Researcher: The surface this nanobody covers combines helices, strand residues and nearby loops, with acidic side chains among hydrophobic ones. It belongs to a ferrous iron transporter FeoA-like domain-containing protein from Pseudomonadota.

The target sequence is: MNAPASPAHERIRLTGTPVGRQARIADFGDGIDPLQREQLHAYGLSAPHQVTVLQQQPMTVVLCDHVELALEHEVARNIWVEAD

The starting nanobody is: QVQLQESGGGLVQAGGSLRLSCTTSGFTVGGMIMSWFRQAPGEEREFVGAISGAGGTKDYADSVKGRFTISRDNAKNTFYLQMNSLKTEDTAVYYCAANRIKTRRIRDEKFYLYWGQGTQVTVSS

In silico complex, binder last:
Amino acid sequence: MNAPASPAHERIRLTGTPVGRQARIADFGDGIDPLQREQLHAYGLSAPHQVTVLQQQPMTVVLCDHVELALEHEVARNIWVEAD
Amino acid sequence: QVQLQESGGGLVQAGGSLRLSCTTSGFTVGGMIMSWFRQAPGEEREFVGAISGAGGTKDYADSVKGRFTISRDNAKNTFYLQMNSLKTEDTAVYYCAANRIKTRRIRDEKFYLYWGQGTQVTVSS
């Protein structure tokens, strides 16, 4: 059984997650405005959900609840995830 | 806060050309998906075309393909619609729209979070 994600101080940016790995959403940084946050939440991209990183170039692409989301770099880098 | 402002609309004769600009502030255009929509009086707003991704992938409505070209200038935070071989049917208010994420729904106006106020294009016969 995997332990629950550790406290917030073990967070990395989504853009630092290797392709093919899962990442657990921890928090959104200030670079993501409230309107964009709301849309991301509607797709299920919110703490504590997991996403799979499909691609990092030319954009970060994640699989979230069976939907592929391509994220502009400043959006992706401002999503914090918990390291396993 | 992302803000979009269209310019370049006006009156033009059929067969003519016009270039619309959409200037952005608050964020850089290079990472955004950006599109043009248009709305004629009494009609629903319709997709014209979009440009997305770092590679600048372009998509156009069939009604404008071959006549309209979308481009962007990242240094000027500006997004363009070049309209050639204009027809009276192209008469509409043209809107630029944007999002910082991309899905398969880029032609759906409800996908876009940021909108300009619109610029009128009138094509006379």
């Amino acid at each position: 059984m995997n332990a629950p994600a550790s406290p917030a101080h073990e967070r990395i940016r989504l853009t630092g997650t290797p392709v093919g790995r899962q990442a657990r959403i921890a928090d959104f940084g200030d670079g993501i405005d409230p309107l964009q946050r709301e849309q991301l939440h509607a797709y299920g991209l919110s703490a504590p959900h997991q996403v799979t990183v499909l691609q990092q170039q030319p954009m970060t692409v994640v699989l979230c609840d069976h939907v592929e989301l391509a994220l502009e770099h400043e959006v992706a880098r401002n999503i914090w995830v918990e390291a396993d | 806060q992302v803000q979009l402002q269209e310019s370049g609309g006006g009156l033009v004769q059929a067969g003519g050309s016009l270039r619309l600009s959409c200037t952005t502030s608050g964020f850089t255009v290079g990472g955004m998906i950006m599109s043009w929509f248009r709305q004629a009086p009494g009609e629903e707003r319709e997709f014209v075309g979009a440009i997305s991704g770092a590679g600048g992938t372009k998509d156009y409505a069939d009604s404008v393909k071959g006549r309209f070209t979308i481009s962007r200038d990242n240094a000027k935070n500006t997004f363009y619609l070049q309209m050639n071989s204009l027809k009276t049917e192209d008469t509409a208010v043209y809107y630029c729209a944007a999002n910082r994420i991309k899905t398969r729904r880029i032609r759906d106006e409800k996908f876009y979070l940021y909108w300009g106020q619109g610029t009128q294009v009138t094509v006379s016969s």

How do they meet?

Modeller: Mainly through the binder's CDR3 loop, at positions 99 to 103, 111, 113 and 114, numbered sequentially rather than by an antibody scheme. All structures and outcomes here are computed, with none confirmed by experiment. Each trial is compared with the best design so far.

Researcher: If the binder carried Arg100Asn, would its binding get stronger?

Modeller: No, it is predicted to weaken sharply. The binder's Arg100 forms a salt bridge with target Glu72, rests against Val75, and hydrogen-bonds through its backbone to Gln36 and Glu72. Asparagine yields no reliable pose, perhaps because it lacks the reach and charge.

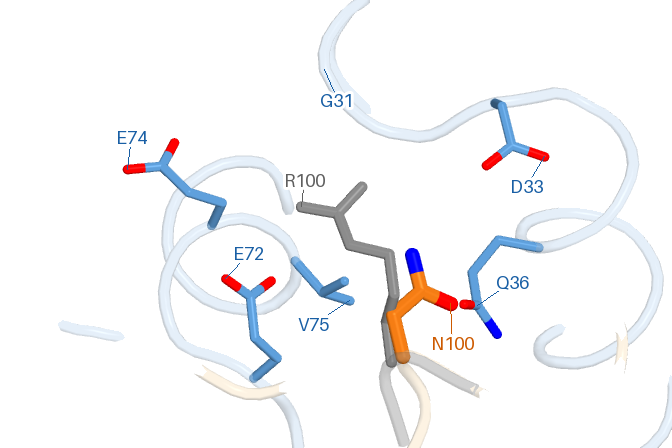
Arg100Asn is overlaid on the earlier pose, with the old side chain gray, the new one orange and target residues, including Asp33, Gln36, Glu72 and Val75, blue. The close-ups each come from a single predicted structure, whose polar contacts are dashed; only those that persist from model to model count as bonds in the text.

Researcher: Does Leu113Ala make it bind better?

Modeller: No, predicted binding is far worse. The binder's Leu113 lies against the target's helical Leu35, Gln36 and Gln39. Alanine probably leaves that patch uncovered, and the binder's placement becomes uncertain.

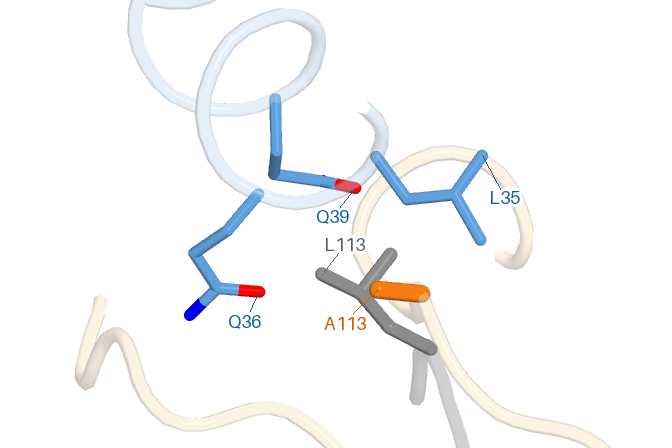
Leu113Ala is shown with target Leu35, Gln36 and Gln39.

Researcher: After Ala54Tyr, does the binder attach better than before?

Modeller: Yes, it is predicted to attach better, and the substitution is kept. In CDR2, alanine only grazes target Pro58, whereas tyrosine reaches Met59 and hydrogen-bonds to the backbone of His73. A ring with a polar tip seems to suit this spot. The binder's Arg100 also gains a salt bridge with target Asp33, while losing its packing against Glu72.

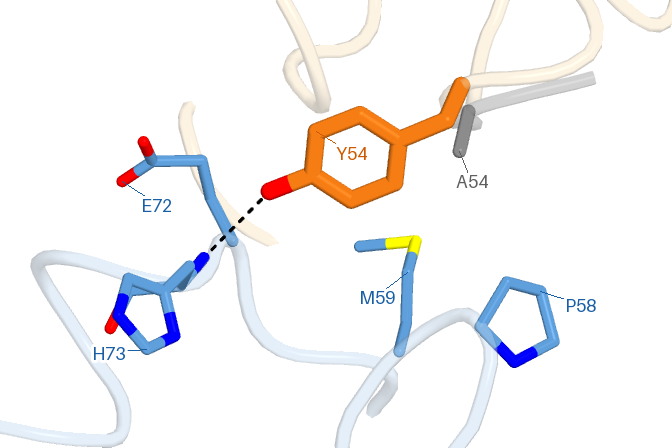
Ala54Tyr is shown with target Pro58, Met59, Glu72 and His73.

Researcher: Would Thr103Ser strengthen binding?

Modeller: No, modelled binding stays about the same, so threonine remains. Threonine leans on target Tyr43, while serine just brushes Tyr43, Glu68 and Leu69. The extra methyl group apparently contributes little.

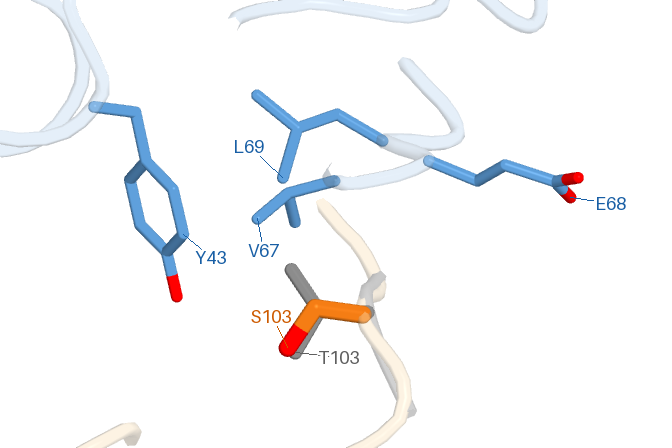
Thr103Ser is shown with target Tyr43, Val67, Glu68 and Leu69.

Researcher: Does Ile106Tyr improve binding?

Modeller: Yes, predicted binding goes up, and Tyr106 joins Tyr54 in the best design so far. Neither side chain at this CDR3 position keeps a consistent contact with the target, so the contacts do not explain the gain.

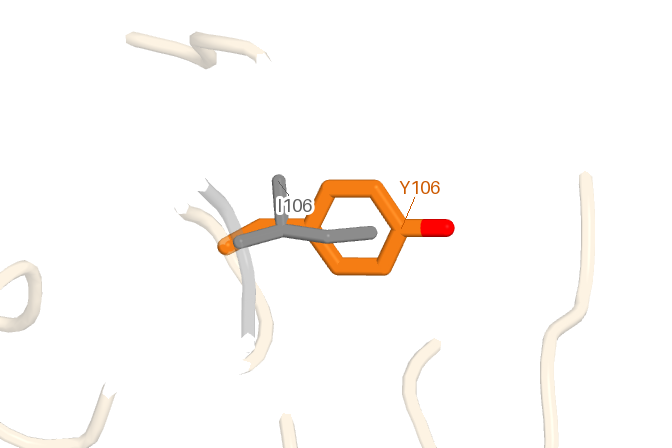
Ile106Tyr is shown with no target residue near enough to draw.

Researcher: With Asn99Glu, does the binder attach better?

Modeller: No, it is expected to attach much less well. The binder's Asn99 hydrogen-bonds to target Gln36 and Gln39, and glutamate gives no dependable pose. Being longer, charged and unable to donate a side-chain hydrogen bond, it may not fit that arrangement.

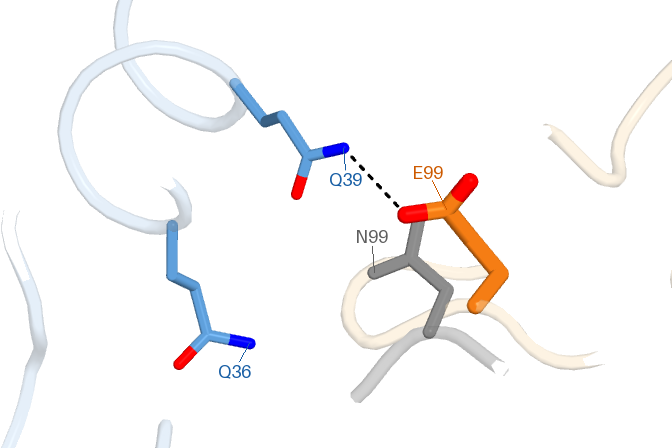
Asn99Glu is shown with target Gln36 and Gln39.

Researcher: If the binder carried Tyr54Ile, would binding get stronger?

Modeller: No, the prediction is much weaker binding. Isoleucine still meets target Pro58 but gives up Met59 and the hydrogen bond to His73. The binder's Arg100 also loses a hydrogen bond it now makes to the backbone of target Gly31. Like alanine, isoleucine lacks tyrosine's reach and hydroxyl, which may be why both trail it.

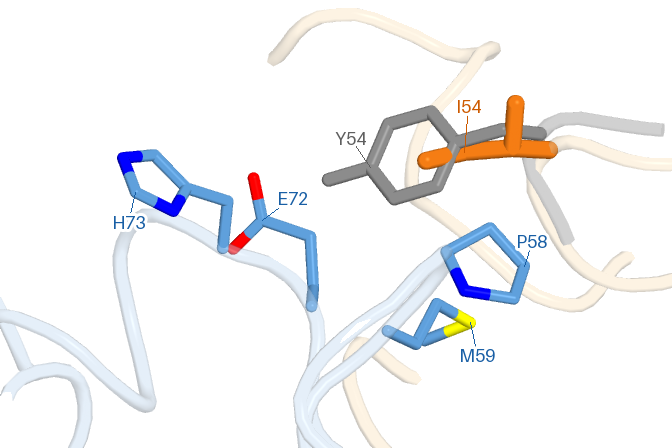
Tyr54Ile is shown with target Pro58, Met59, Glu72 and His73.

Researcher: Does Arg100Leu make it bind better?

Modeller: No, computed binding is far worse, with no settled pose. Arginine here pairs with both Asp33 and Glu72 of the target. Leucine could offer a hydrophobic surface to Val75, but presumably cannot make up for those salt bridges.

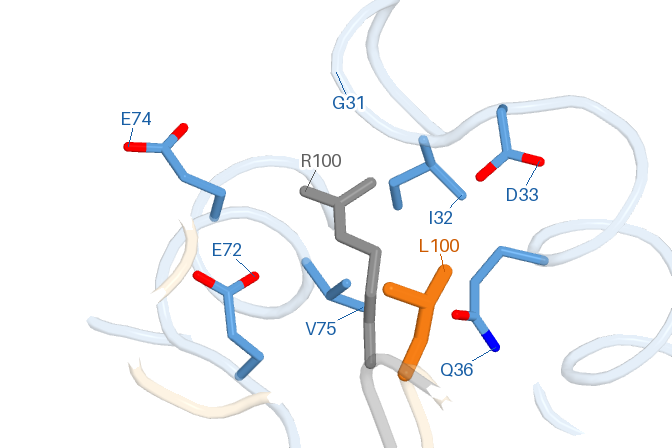
Arg100Leu is overlaid on the earlier pose, near target residues including Gly31, Asp33, Glu72 and Val75.

Researcher: After Met32Asn, is attachment better than before?

Modeller: No, it is predicted to be far poorer. In CDR1, methionine only skims target Glu72, and asparagine sits more closely against it. However, the binder's Tyr54 and Arg100 lose their hydrogen bonds to the backbones of target His73 and Gly31, so the cost may arise elsewhere in the interface.

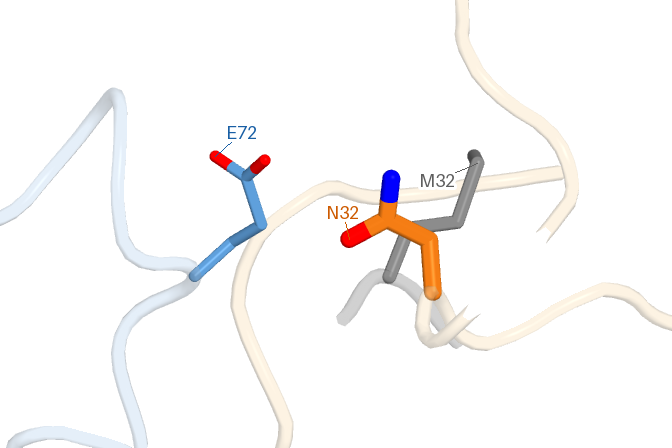
Met32Asn is shown with target Glu72.

Researcher: Would Ile101Phe give stronger binding?

Modeller: No, modelled binding weakens greatly. Isoleucine nestles among target Gln39, Leu40, Tyr43 and Leu71. Phenylalanine adds Gln36 and Leu69, and the binder's Tyr114 gains a hydrogen bond to target Gln36. Yet Tyr114 leaves target Leu35, and the binder's Arg100 loses its backbone bond to Gln36. The ring may make its extra contacts by displacing its neighbours.

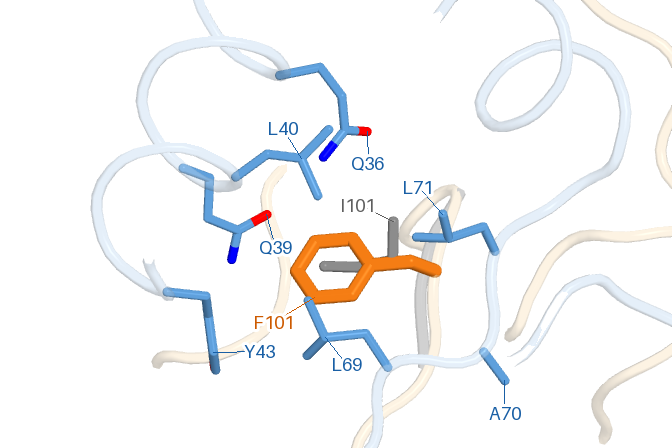
Ile101Phe is shown among target residues including Gln39, Leu40, Tyr43 and Leu71.

Researcher: Does Lys102Ala improve binding?

Modeller: No, it is predicted to bind worse. Both residues make the same backbone-to-backbone hydrogen bond with Ala70 on the target's strand, so the contacts leave the loss unexplained.

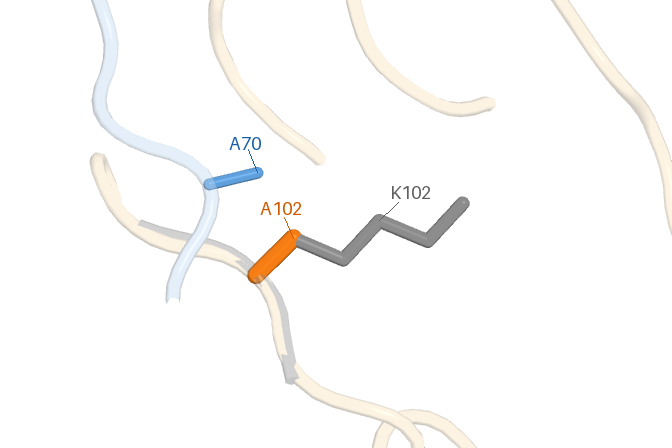
Lys102Ala is shown with target Ala70.

Researcher: After Gly31Phe in the binder, does it attach better?

Modeller: Yes, modelled attachment improves, and Phe31 is carried forward. Glycine lightly contacts target Met59 and Glu72, and phenylalanine only grazes Glu72. The neighbouring binder residue Met32, however, now settles against target Met59, Ala70 and Glu72, while the binder's Ile101 loses its packing with Gln39. The benefit may be indirect, through a reshaped CDR1.

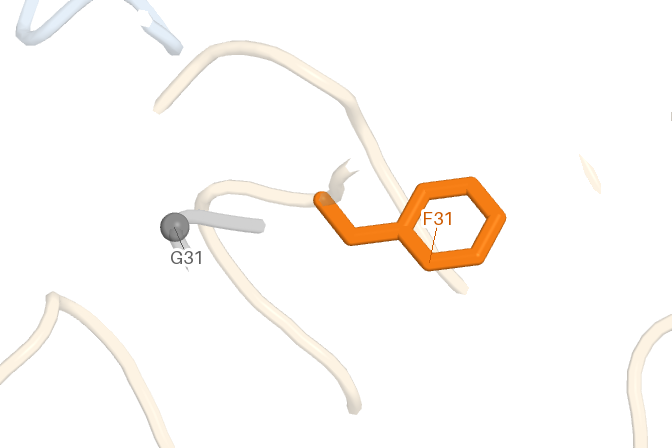
Gly31Phe is shown with the old binder overlaid on the new pose and no target residue near enough to draw.

Researcher: If the binder carried Arg100His, would binding get stronger?

Modeller: No, it is expected to weaken severely, and no trustworthy pose emerges. Histidine is shorter than arginine and mostly neutral. As with asparagine and leucine, the likely problem is the missing positive charge reaching toward target Asp33 and Glu72.

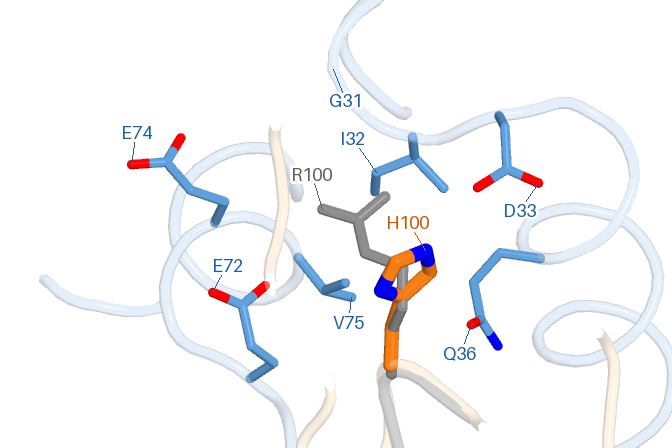
Arg100His is overlaid on the earlier pose, near target residues including Asp33, Gln36, Glu72 and Val75.

Researcher: Does Arg104Phe make it bind better?

Modeller: No, predicted binding falls steeply. A salt bridge with Glu68 on the target's strand gives way to a faint contact with Val67. The binder's Met32 and Arg100 gain some packing, but its Tyr54 loses target Pro58 and His73, and its Tyr114 loses Leu35. The charge pair may help position the wider interface.

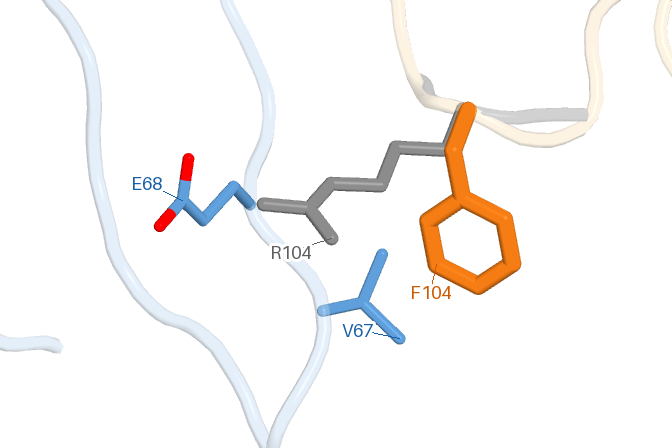
Arg104Phe is shown with target Val67 and Glu68.

Researcher: With Thr103Tyr, does the binder attach better than before?

Modeller: No, it is computed to attach less well. Tyrosine keeps threonine's current contacts with target Tyr43 and Val67 and adds Leu69, and the binder's Met32 picks up Leu71. But the binder's Tyr54 loses its hydrogen bond to target His73. Since serine is tolerated, bulk is a plausible cause.

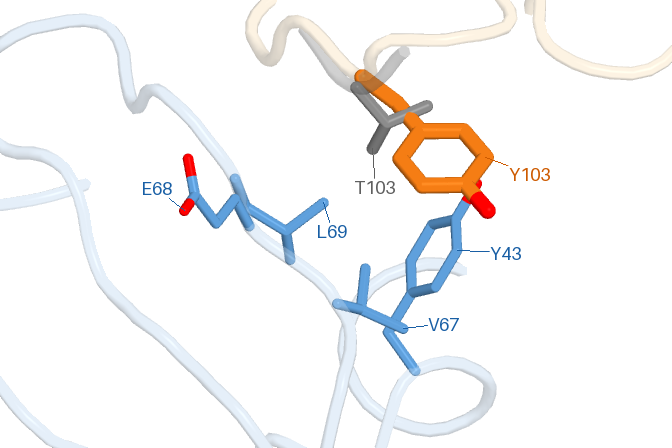
Thr103Tyr is shown with target Tyr43, Val67, Glu68 and Leu69.

Researcher: Would Tyr114Gly strengthen binding?

Modeller: No, predicted binding is far weaker, and the binder cannot be placed with confidence. Tyrosine hydrogen-bonds to target Asp33 and covers Leu35. Glycine removes the side chain altogether and may also loosen the loop.

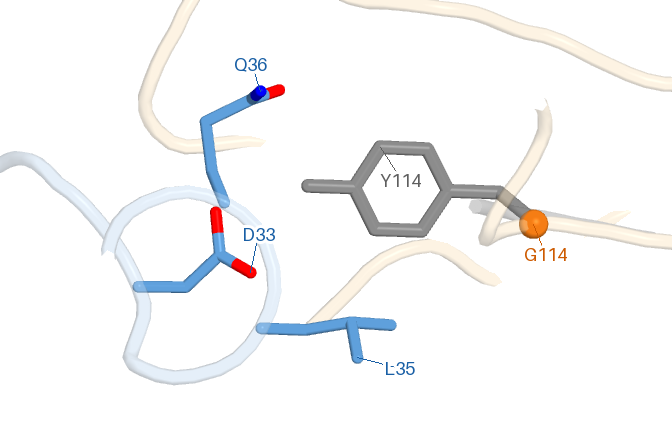
Tyr114Gly is overlaid on the earlier pose, with target Asp33, Leu35 and Gln36.

Researcher: Which design comes out best overall?

Modeller: The one combining Gly31Phe, Ala54Tyr and Ile106Tyr. It is predicted to bind far better than the start, with a confidently modelled interface.

Its sequence is: QVQLQESGGGLVQAGGSLRLSCTTSGFTVGFMIMSWFRQAPGEEREFVGAISGYGGTKDYADSVKGRFTISRDNAKNTFYLQMNSLKTEDTAVYYCAANRIKTRRYRDEKFYLYWGQGTQVTVSS

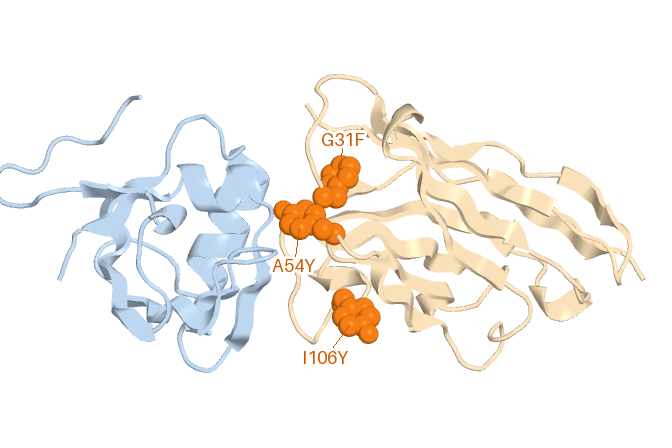
The final complex shows the target in pale blue and the binder in pale orange, with the Gly31Phe, Ala54Tyr and Ile106Tyr side chains as orange spheres.

Researcher: What does this target want from a binder?

Modeller: The predictions favor a CDR3 that matches both its acidic and its hydrophobic residues. That means arginine at binder position 100 for target Asp33 and Glu72, and at 104 for Glu68. Around the target's helix, they favor a neutral amide at 99, aliphatic side chains at 101 and 113, and tyrosine at 114. Outside CDR3, the binder's Tyr54 supplies packing and a hydrogen bond, and Met32 adds packing, apparently helped by Phe31. Lys102 and Tyr106 are also preferred, for reasons the contacts do not show.

They argue against removing those positive charges, placing an acid at 99, trimming 113 or 114, or using asparagine at 32 or isoleucine at 54. They also favor keeping 103 small and avoiding aromatic rings there and at 101, where added contacts come with lost hydrogen bonds elsewhere.